# Fitting a minibinder to the acidic face of a RelE/ParE toxin

A lone phenylalanine is the only aromatic residue at this site, sitting on a strand beside helices that mix aliphatic side chains with many acidic ones. The target is a RelE/ParE family toxin from a type II toxin-antitoxin system of Sphingomonadales. Nothing here is measured: structures and outcomes alike are computed predictions.

Target sequence: MTLRFAPEAEQDLLAIAEFIGEDNPDRAADYIEEIIGFCTELEDRPLAYRLRHEWGQAVRAARYGSYLVIYECPDDAVLILRILRGRRDVGSILRDT

Starting minibinder, 86 residues: MSREERKRREAERLDARKDRALREFSEAADRGASEREVKRFRRRLLRLWIRLPRVARGLPGFEVSHGPLEAVANISRRAEAARRAR

The predicted pose of the binder on its target:
Amino acid sequence: MTLRFAPEAEQDLLAIAEFIGEDNPDRAADYIEEIIGFCTELEDRPLAYRLRHEWGQAVRAARYGSYLVIYECPDDAVLILRILRGRRDVGSILRDT
Amino acid sequence: MSREERKRREAERLDARKDRALREFSEAADRGASEREVKRFRRRLLRLWIRLPRVARGLPGFEVSHGPLEAVANISRRAEAARRAR
Repeated sequence: MTLRFAPEAEQDLLAIAEFIGEDNPDRAADYIEEIIGFCTELEDRPLAYRLRHEWGQAVRAARYGSYLVIYECPDDAVLILRILRGRRDVGSILRDT
Repeated sequence: MSREERKRREAERLDARKDRALREFSEAADRGASEREVKRFRRRLLRLWIRLPRVARGLPGFEVSHGPLEAVANISRRAEAARRAR
């Protein structure tokens, strides 16, 4: 099982870090580390979260704190598509990606 | 040297430090470093990666090296496995 991050998910994490770390850079690094750790747990249980057909054919979502980790499981991989705040319009965001 | 050239050199130095930190993290994991030591290397790497966009903001044509996220995940798992095997 291989954990991969789409370029958009990397940019999402950098944006999260910028938002948190404006006055608190150590806190930003800690939080990014927590999210990465959560993503590695998905490698162990990739099908733990239900399919979200409204957002895509094979899309799943797992919540970490205020953020929703959007992922798929192609070809024995866990591909992290996006990491978004939970109030955003996920369907619209994924169509624009 | 112009201000833009100075910023670009600084961004390049920071990116090189990030790559060195990645190598050091990988090496520490391979020798079975303690959980505390592995966490210290991982944090340092992530702090450098997070800083790059701020330093490189507005530089035309500058591309930050591929982010270390997949490597961080894999190296962390490798370090844990090495400790368990002792």

The binder's second helix lays Leu46, Trp49, Ile50 and Pro53 against the target helices, while its Arg42, Arg43 and Arg47 pair with target Glu33, Asp30 and Asp26. Its third helix brings Leu69 to target Phe5, Glu70 to target Arg4, and Arg77 to target Glu43. Each round mutates the parent sequence, the best design so far, and mutations carry forward only when the variant ranks higher.

## The middle of helix 2

Round 1, L46Y/P53V, ranks lower than the parent sequence. Leu46 rests against target Glu33 alone, whereas tyrosine also reaches Ala29, Ile32 and Ile36, and binder Val72 loses its own contact with Ile36. Valine at 53 touches target Leu14 as proline did. The ring may be competing with helix 3 for surface, though either mutation could be responsible.

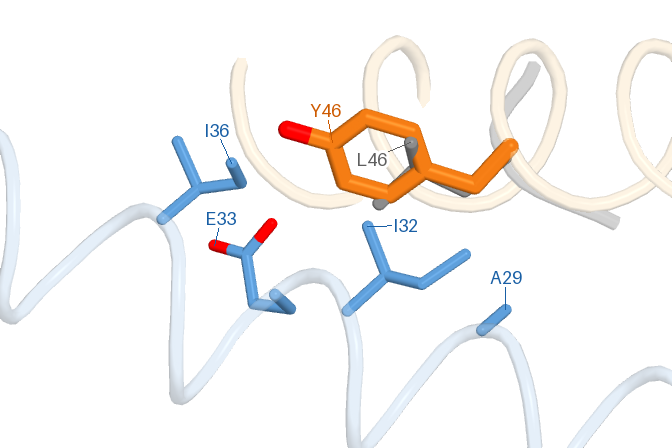
L46Y beside target Ala29, Ile32, Glu33 and Ile36, with the old side chain gray, the new one orange and target residues blue. Only one of the repeated predictions is pictured each time, with dashes for its possible hydrogen bonds; the text goes by what most predictions agree on, which may be fewer bonds.

In round 2, R42K/I50Y gives a far poorer predicted binder. Lysine at 42 keeps the salt bridge to target Glu33. Tyrosine at 50 stays on target Ala17 but trades Ala29 for Glu18, and helix 3 loses packing against target Leu13 and Ile36. The space between the two alanines plausibly suits a compact side chain better.

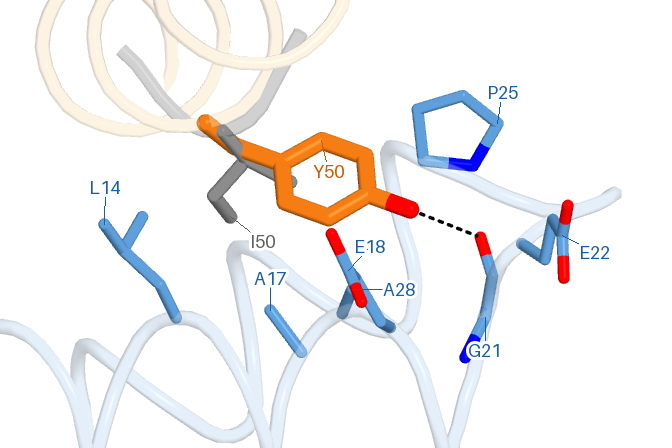
I50Y among target Leu14, Ala17, Glu18, Gly21, Glu22, Pro25 and Ala28.

Round 3 brings L46F/R57K, and the ranking is essentially unchanged. Phenylalanine at 46 adds target Ile32 and Ile36, while binder Val72 again lets go of Ile36. In the loop, lysine at 57 drops the arginine's salt bridge to target Glu18. Either both changes matter little or they offset each other.

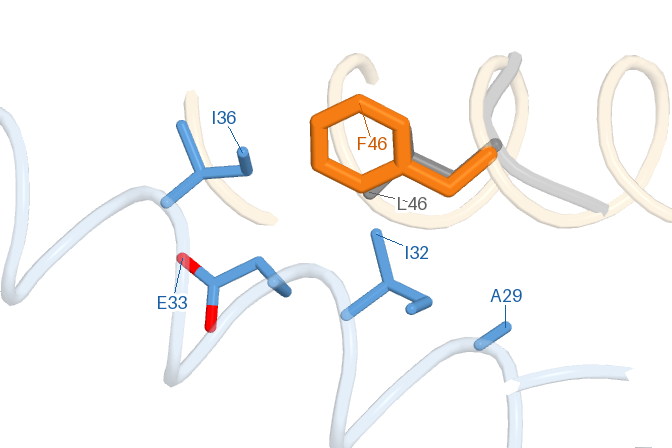
L46F with target Ala29, Ile32, Glu33 and Ile36.

## Helix 3 and the loop before it

With R42E/L69H, round 4 comes out about level with the parent sequence. Histidine at 69 covers the same target residues as leucine: Phe5, Glu10, Leu13 and Ile36. Glutamate at 42 replaces a salt bridge with a like charge beside target Glu33. That should be unfavorable, so either the bridge is dispensable here or the histidine compensates.

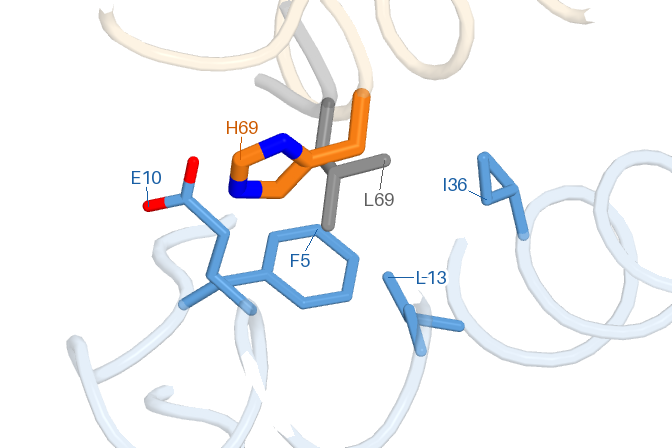
L69H with target Phe5, Glu10, Leu13 and Ile36.

I50Y/R77H, in round 5, ranks lower. Tyrosine at 50 again leaves target Ala29, this time lying against Ala17, Glu18 and Pro25. Histidine at 77, shorter than arginine and mostly neutral, gives up the salt bridge and only grazes target Glu43 and Asp44. Both changes could contribute.

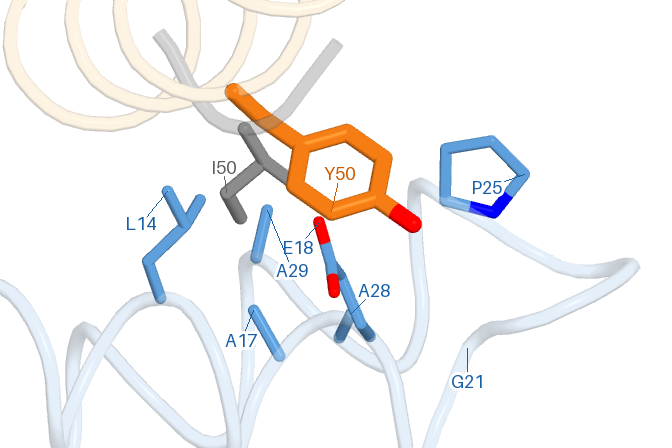
I50Y near target Ala17, Glu18, Pro25 and Ala29.

Round 6 introduces H66P/L69A and yields a better predicted binder, which becomes the parent sequence. Alanine at 69 gives up target Leu13 but keeps Phe5, Glu10 and Ile36, and the binder backbone at Gly67 and Ala69 now hydrogen-bonds to target Glu10. Binder Glu70 loses its hydrogen bond to the Phe5 backbone. Position 66 only brushes Glu10 before and after. The smaller side chain may let the backbone approach while proline steadies the loop, but their effects cannot be separated.

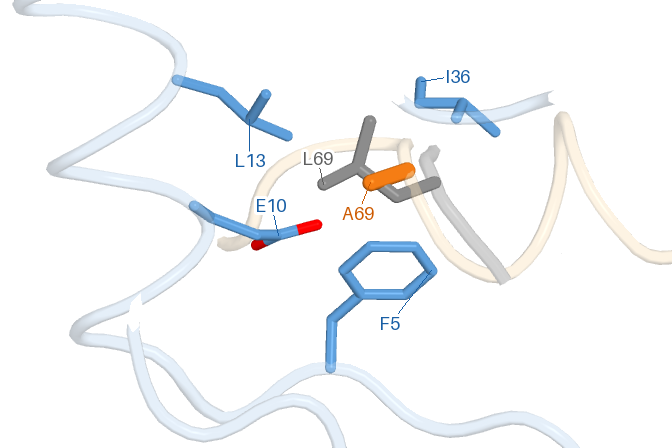
L69A facing target Phe5, Glu10, Leu13 and Ile36.

## The central leucine and the acidic rim

Round 7, L46E/R54L, ranks far lower, and the binder can no longer be placed reliably. In the parent sequence, Leu46 lies against target Glu33 and Arg54 skims Gly21 and Glu22. Adding a carboxylate and removing a positive charge opposite this acidic face probably works against docking, though there are no dependable new contacts to inspect.

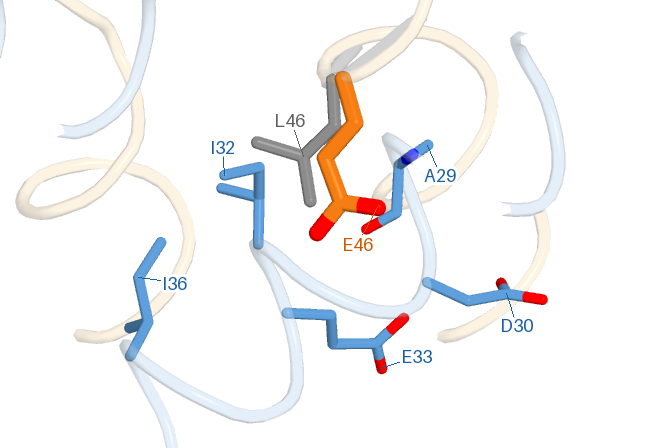
L46E, laid onto the earlier design's pose, with target Ala29, Asp30, Ile32, Glu33 and Ile36.

L46F/R77E makes a poorer predicted binder in round 8. Phenylalanine at 46 leaves target Glu33 for Phe5, Leu13 and Ile36, while glutamate at 77 abandons target Glu43 to touch Thr2 and pair with Arg4. Such different partners suggest that the binder has shifted. Since phenylalanine is tolerated in round 3, the charge reversal is the likelier cause.

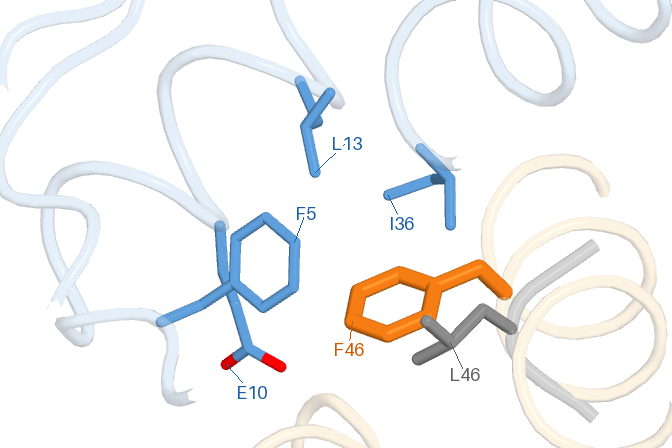
L46F, with the old binder laid onto the new pose, near target Phe5, Glu10, Leu13 and Ile36.

In round 9, R57H/R77K ranks higher, and both mutations carry forward. Where arginine at 77 pairs with target Glu43 alone, lysine bridges Glu43 and Asp44 and leans on Thr40. Histidine at 57 loses the link to target Glu18. Elsewhere, binder Glu70 regains the Phe5 backbone and Ala69 slips off target Ile36. The lysine's fit between two carboxylates is an appealing explanation, though it is not tested alone.

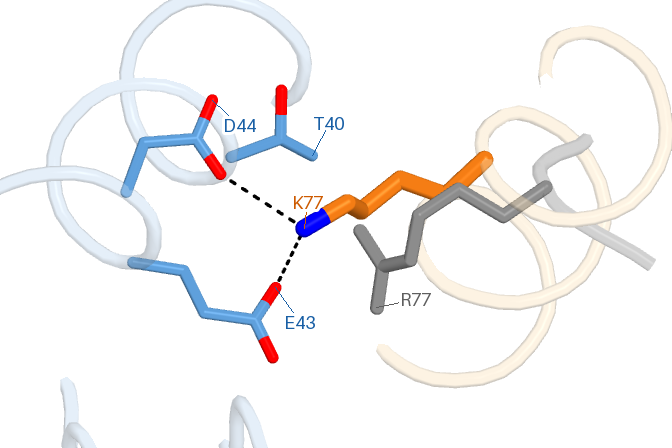
R77K with target Thr40, Glu43 and Asp44.

## The basic stripe of helix 2

Round 10 tries R43K/I50L, which ranks lower. Lysine at 43 preserves the salt bridge to target Asp30, and leucine at 50 keeps target Ala17, Ala28 and Ala29 while exchanging Leu14 for Ile32. On helix 3, Glu70 loses its hydrogen bond and Lys77 comes off target Thr40. Even conservative changes of shape may alter how the other helix sits.

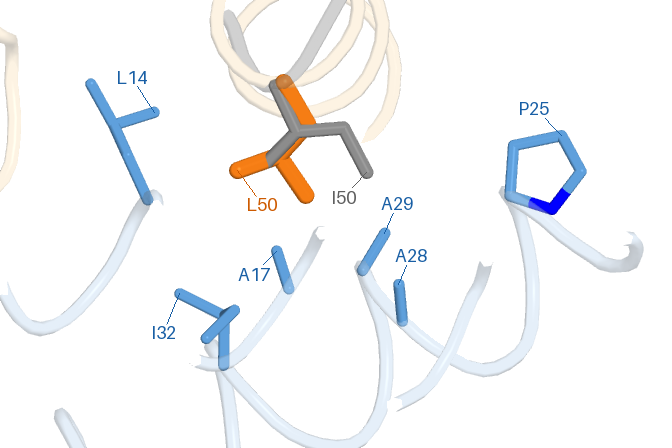
I50L among target Leu14, Ala17, Pro25, Ala28, Ala29 and Ile32.

R42L/G67A leaves round 11 with a far poorer predicted binder. Leucine at 42 still touches target Glu33 but cannot form the salt bridge. Alanine at 67 presses against target Glu10 in place of glycine's backbone hydrogen bond; binder Trp49 also loses Glu10, and Lys77 loses target Asp44. Because round 4 tolerates losing the bridge at 42, suspicion falls mainly on the added methyl group in the loop.

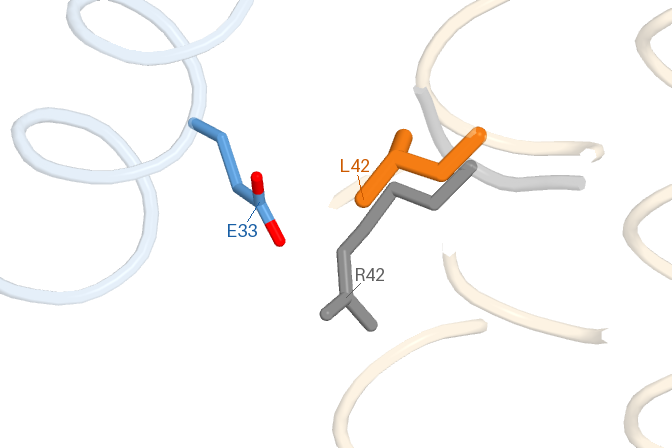
R42L beside target Glu33.

## Around the target strand and Glu10

Round 12, R47N/E70M, ranks below the parent sequence. Asparagine at 47 forfeits the salt bridge to target Asp26 and makes only glancing contact. Methionine at 70 stays against target Arg4 but loses both the salt bridge to it and the hydrogen bond to the Phe5 backbone. Each mutation removes a charge pair, so either might explain the decline.

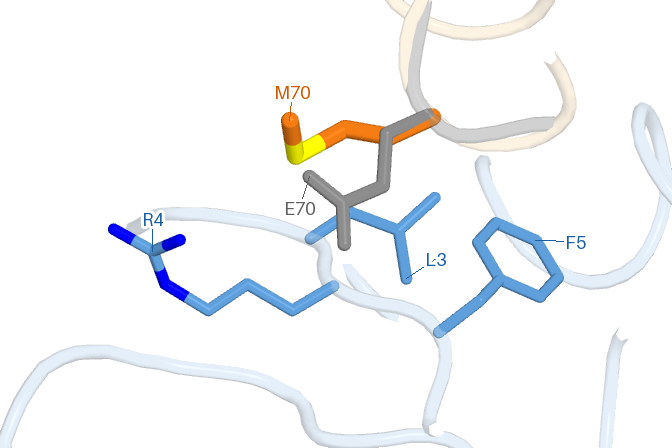
E70M with target Leu3, Arg4 and Phe5.

In round 13, R42K/A69H is a poorer predicted binder. Histidine at 69 reaches target Leu13 but loses the backbone hydrogen bond to Glu10. Lysine at 42 touches target Glu33 without bridging it, and binder Glu70 loses its bridge to Arg4. Histidine appears to match leucine in round 4, but there it has no such hydrogen bond to lose.

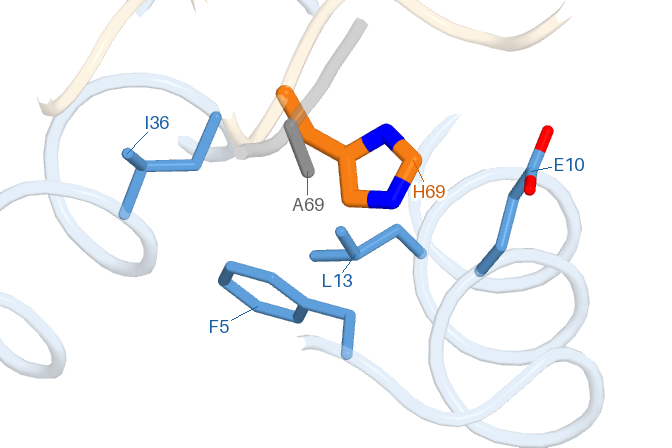
A69H with target Phe5, Glu10, Leu13 and Ile36.

K39N/A69Y ranks far lower in round 14, with no trustworthy docking arrangement. In the parent sequence, Lys39 on helix 2 hardly reaches target Glu33, whereas Ala69 sits against Phe5 and Glu10. A tyrosine ring is probably too bulky for that close approach, although the lost positive charge may also count.

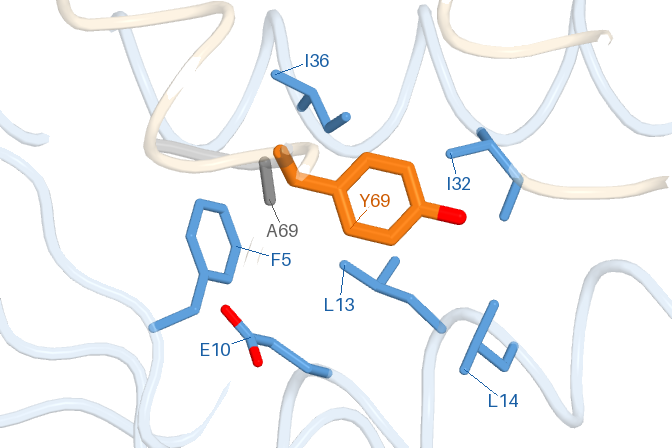
A69Y with target Phe5, Glu10, Leu13, Leu14, Ile32 and Ile36.

## Both helices and their connecting loop

Round 15 pairs L46H/K77E and produces a far poorer predicted binder. Histidine at 46 spreads from target Glu33 onto Ala29 and Ile32, bringing a polar ring to nonpolar surface. Glutamate at 77 loses target Thr40 and both salt bridges, and now faces the like charge of Glu43. Repulsion is a plausible cause, in keeping with this side chain's departure from Glu43 in round 8.

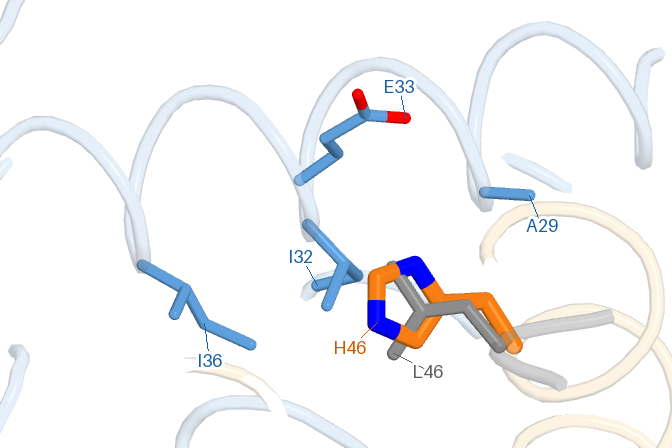
L46H with target Ala29, Ile32, Glu33 and Ile36.

P53G/S65P ranks higher in round 16 and becomes the parent sequence. Glycine at 53 retains only a trace of proline's contact with target Leu14, and loop position 65 has no lasting partner before or after. Farther away, binder Lys39 gains salt bridges to target Asp30 and Glu33, and Arg43 settles against Asp26, while binder Glu70 loses its polar links to the strand and Lys77 leaves Thr40. The local contacts do not explain the gain; a change in backbone shape may reseat helix 2.

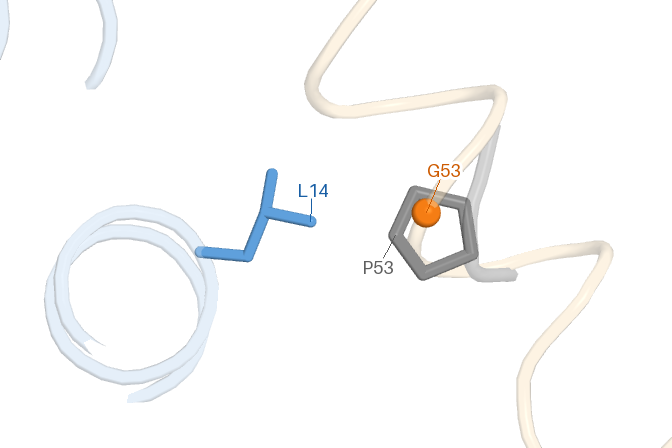
P53G beside target Leu14.

Round 17, R47K/A69Q, ranks far lower. Lysine at 47 keeps the bridge to target Asp26 and shifts from Pro25 to Ala29. Glutamine at 69 holds target Phe5 and Ile36 but loses Glu10, hydrogen bond included, and binder Lys39 loses both its bridges. Once more, a side chain larger than alanine seems to keep the backbone from Glu10.

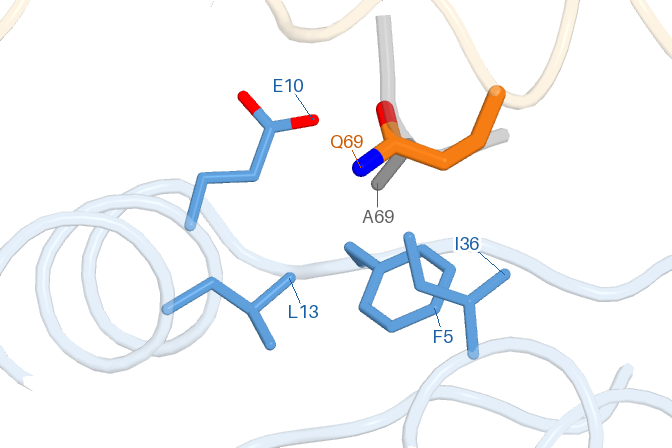
A69Q with target Phe5, Glu10, Leu13 and Ile36.

With R43E/E70K, round 18 gives a far poorer predicted binder whose position on the target is uncertain. In the parent sequence, binder Arg43 pairs with target Asp30, and Glu70 lies along target Leu3 and Arg4. Each reversal would bring like charges together, which probably disrupts the fit of both helices.

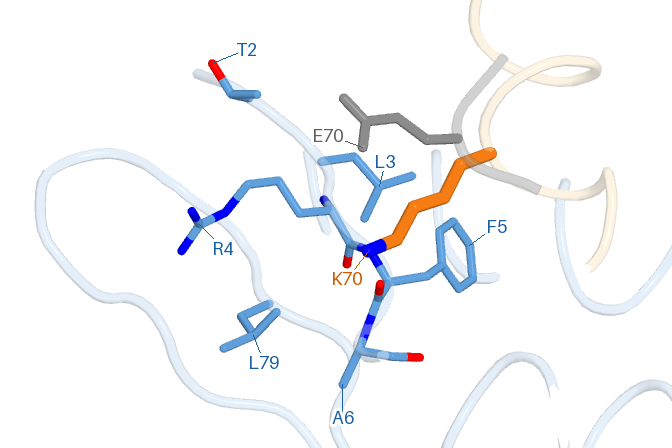
E70K, laid onto the earlier design's pose, near target Thr2, Leu3, Arg4 and Phe5.

In round 19, E70A/A73W ranks lower. Alanine at 70 trades target Leu3 and Arg4 for Phe5. Tryptophan at 73 covers target Ile36, Gly37 and Thr40, a surface the alanine scarcely reaches. Meanwhile helix 2 loses contacts with target Asp26, Ala29 and Asp30, so the large ring may be levering the binder out of place, though the missing glutamate could matter too.

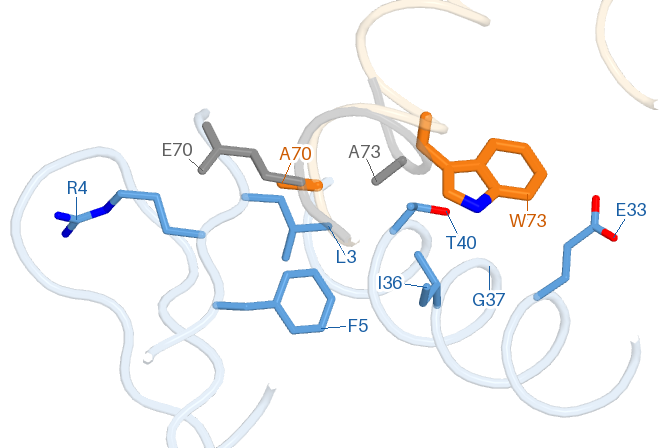
E70A/A73W with target Leu3, Arg4, Phe5, Glu33, Ile36, Gly37 and Thr40.

## The whole interface

The best design comes from round 16 and carries P53G/R57H/S65P/H66P/L69A/R77K. It ranks far higher than the start, and its interface is predicted with confidence.

Final sequence: MSREERKRREAERLDARKDRALREFSEAADRGASEREVKRFRRRLLRLWIRLGRVAHGLPGFEVPPGPAEAVANISKRAEAARRAR

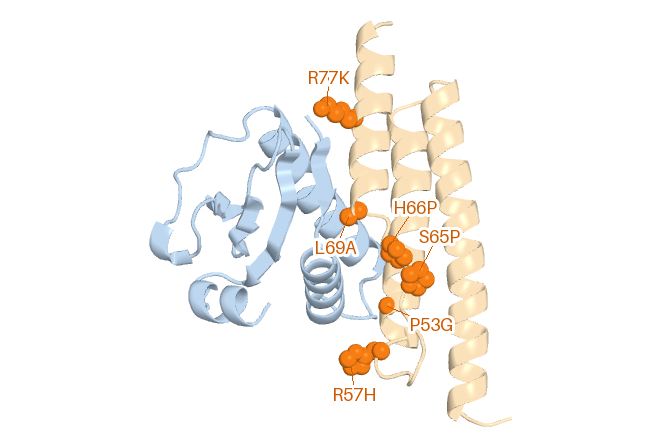
The final complex, with the target pale blue, the binder pale orange and side chains that differ from the start as orange spheres.

The predictions favor a binder that meets this target's acidic residues with positive charge. On helix 2, Lys39, Arg42, Arg43 and Arg47 face target Asp26, Asp30 and Glu33, while Arg54 pairs with Glu18 and Glu22. On helix 3, position 77 fares best as lysine opposite target Glu43. The salt bridges from binder positions 42 and 57 look more expendable.

Between these charges, the favored design keeps nonpolar side chains: Leu46 on target Ala29 and Glu33, Trp49 on Leu13 and Leu14, Ile50 among the target's alanines, and Val72 on Ile36. Near target Phe5, the predictions prefer the small Gly67 and Ala69, whose backbone can hydrogen-bond to Glu10, with prolines just before them and Glu70 beside target Arg4.

Because the mutations come in pairs, these preferences are inferences. They argue against acidic residues at binder positions 43, 46 and 77, a positive charge at 70, and extra bulk at 50, 67, 69 or 73. Larger side chains often touch more of this target without making a better predicted binder.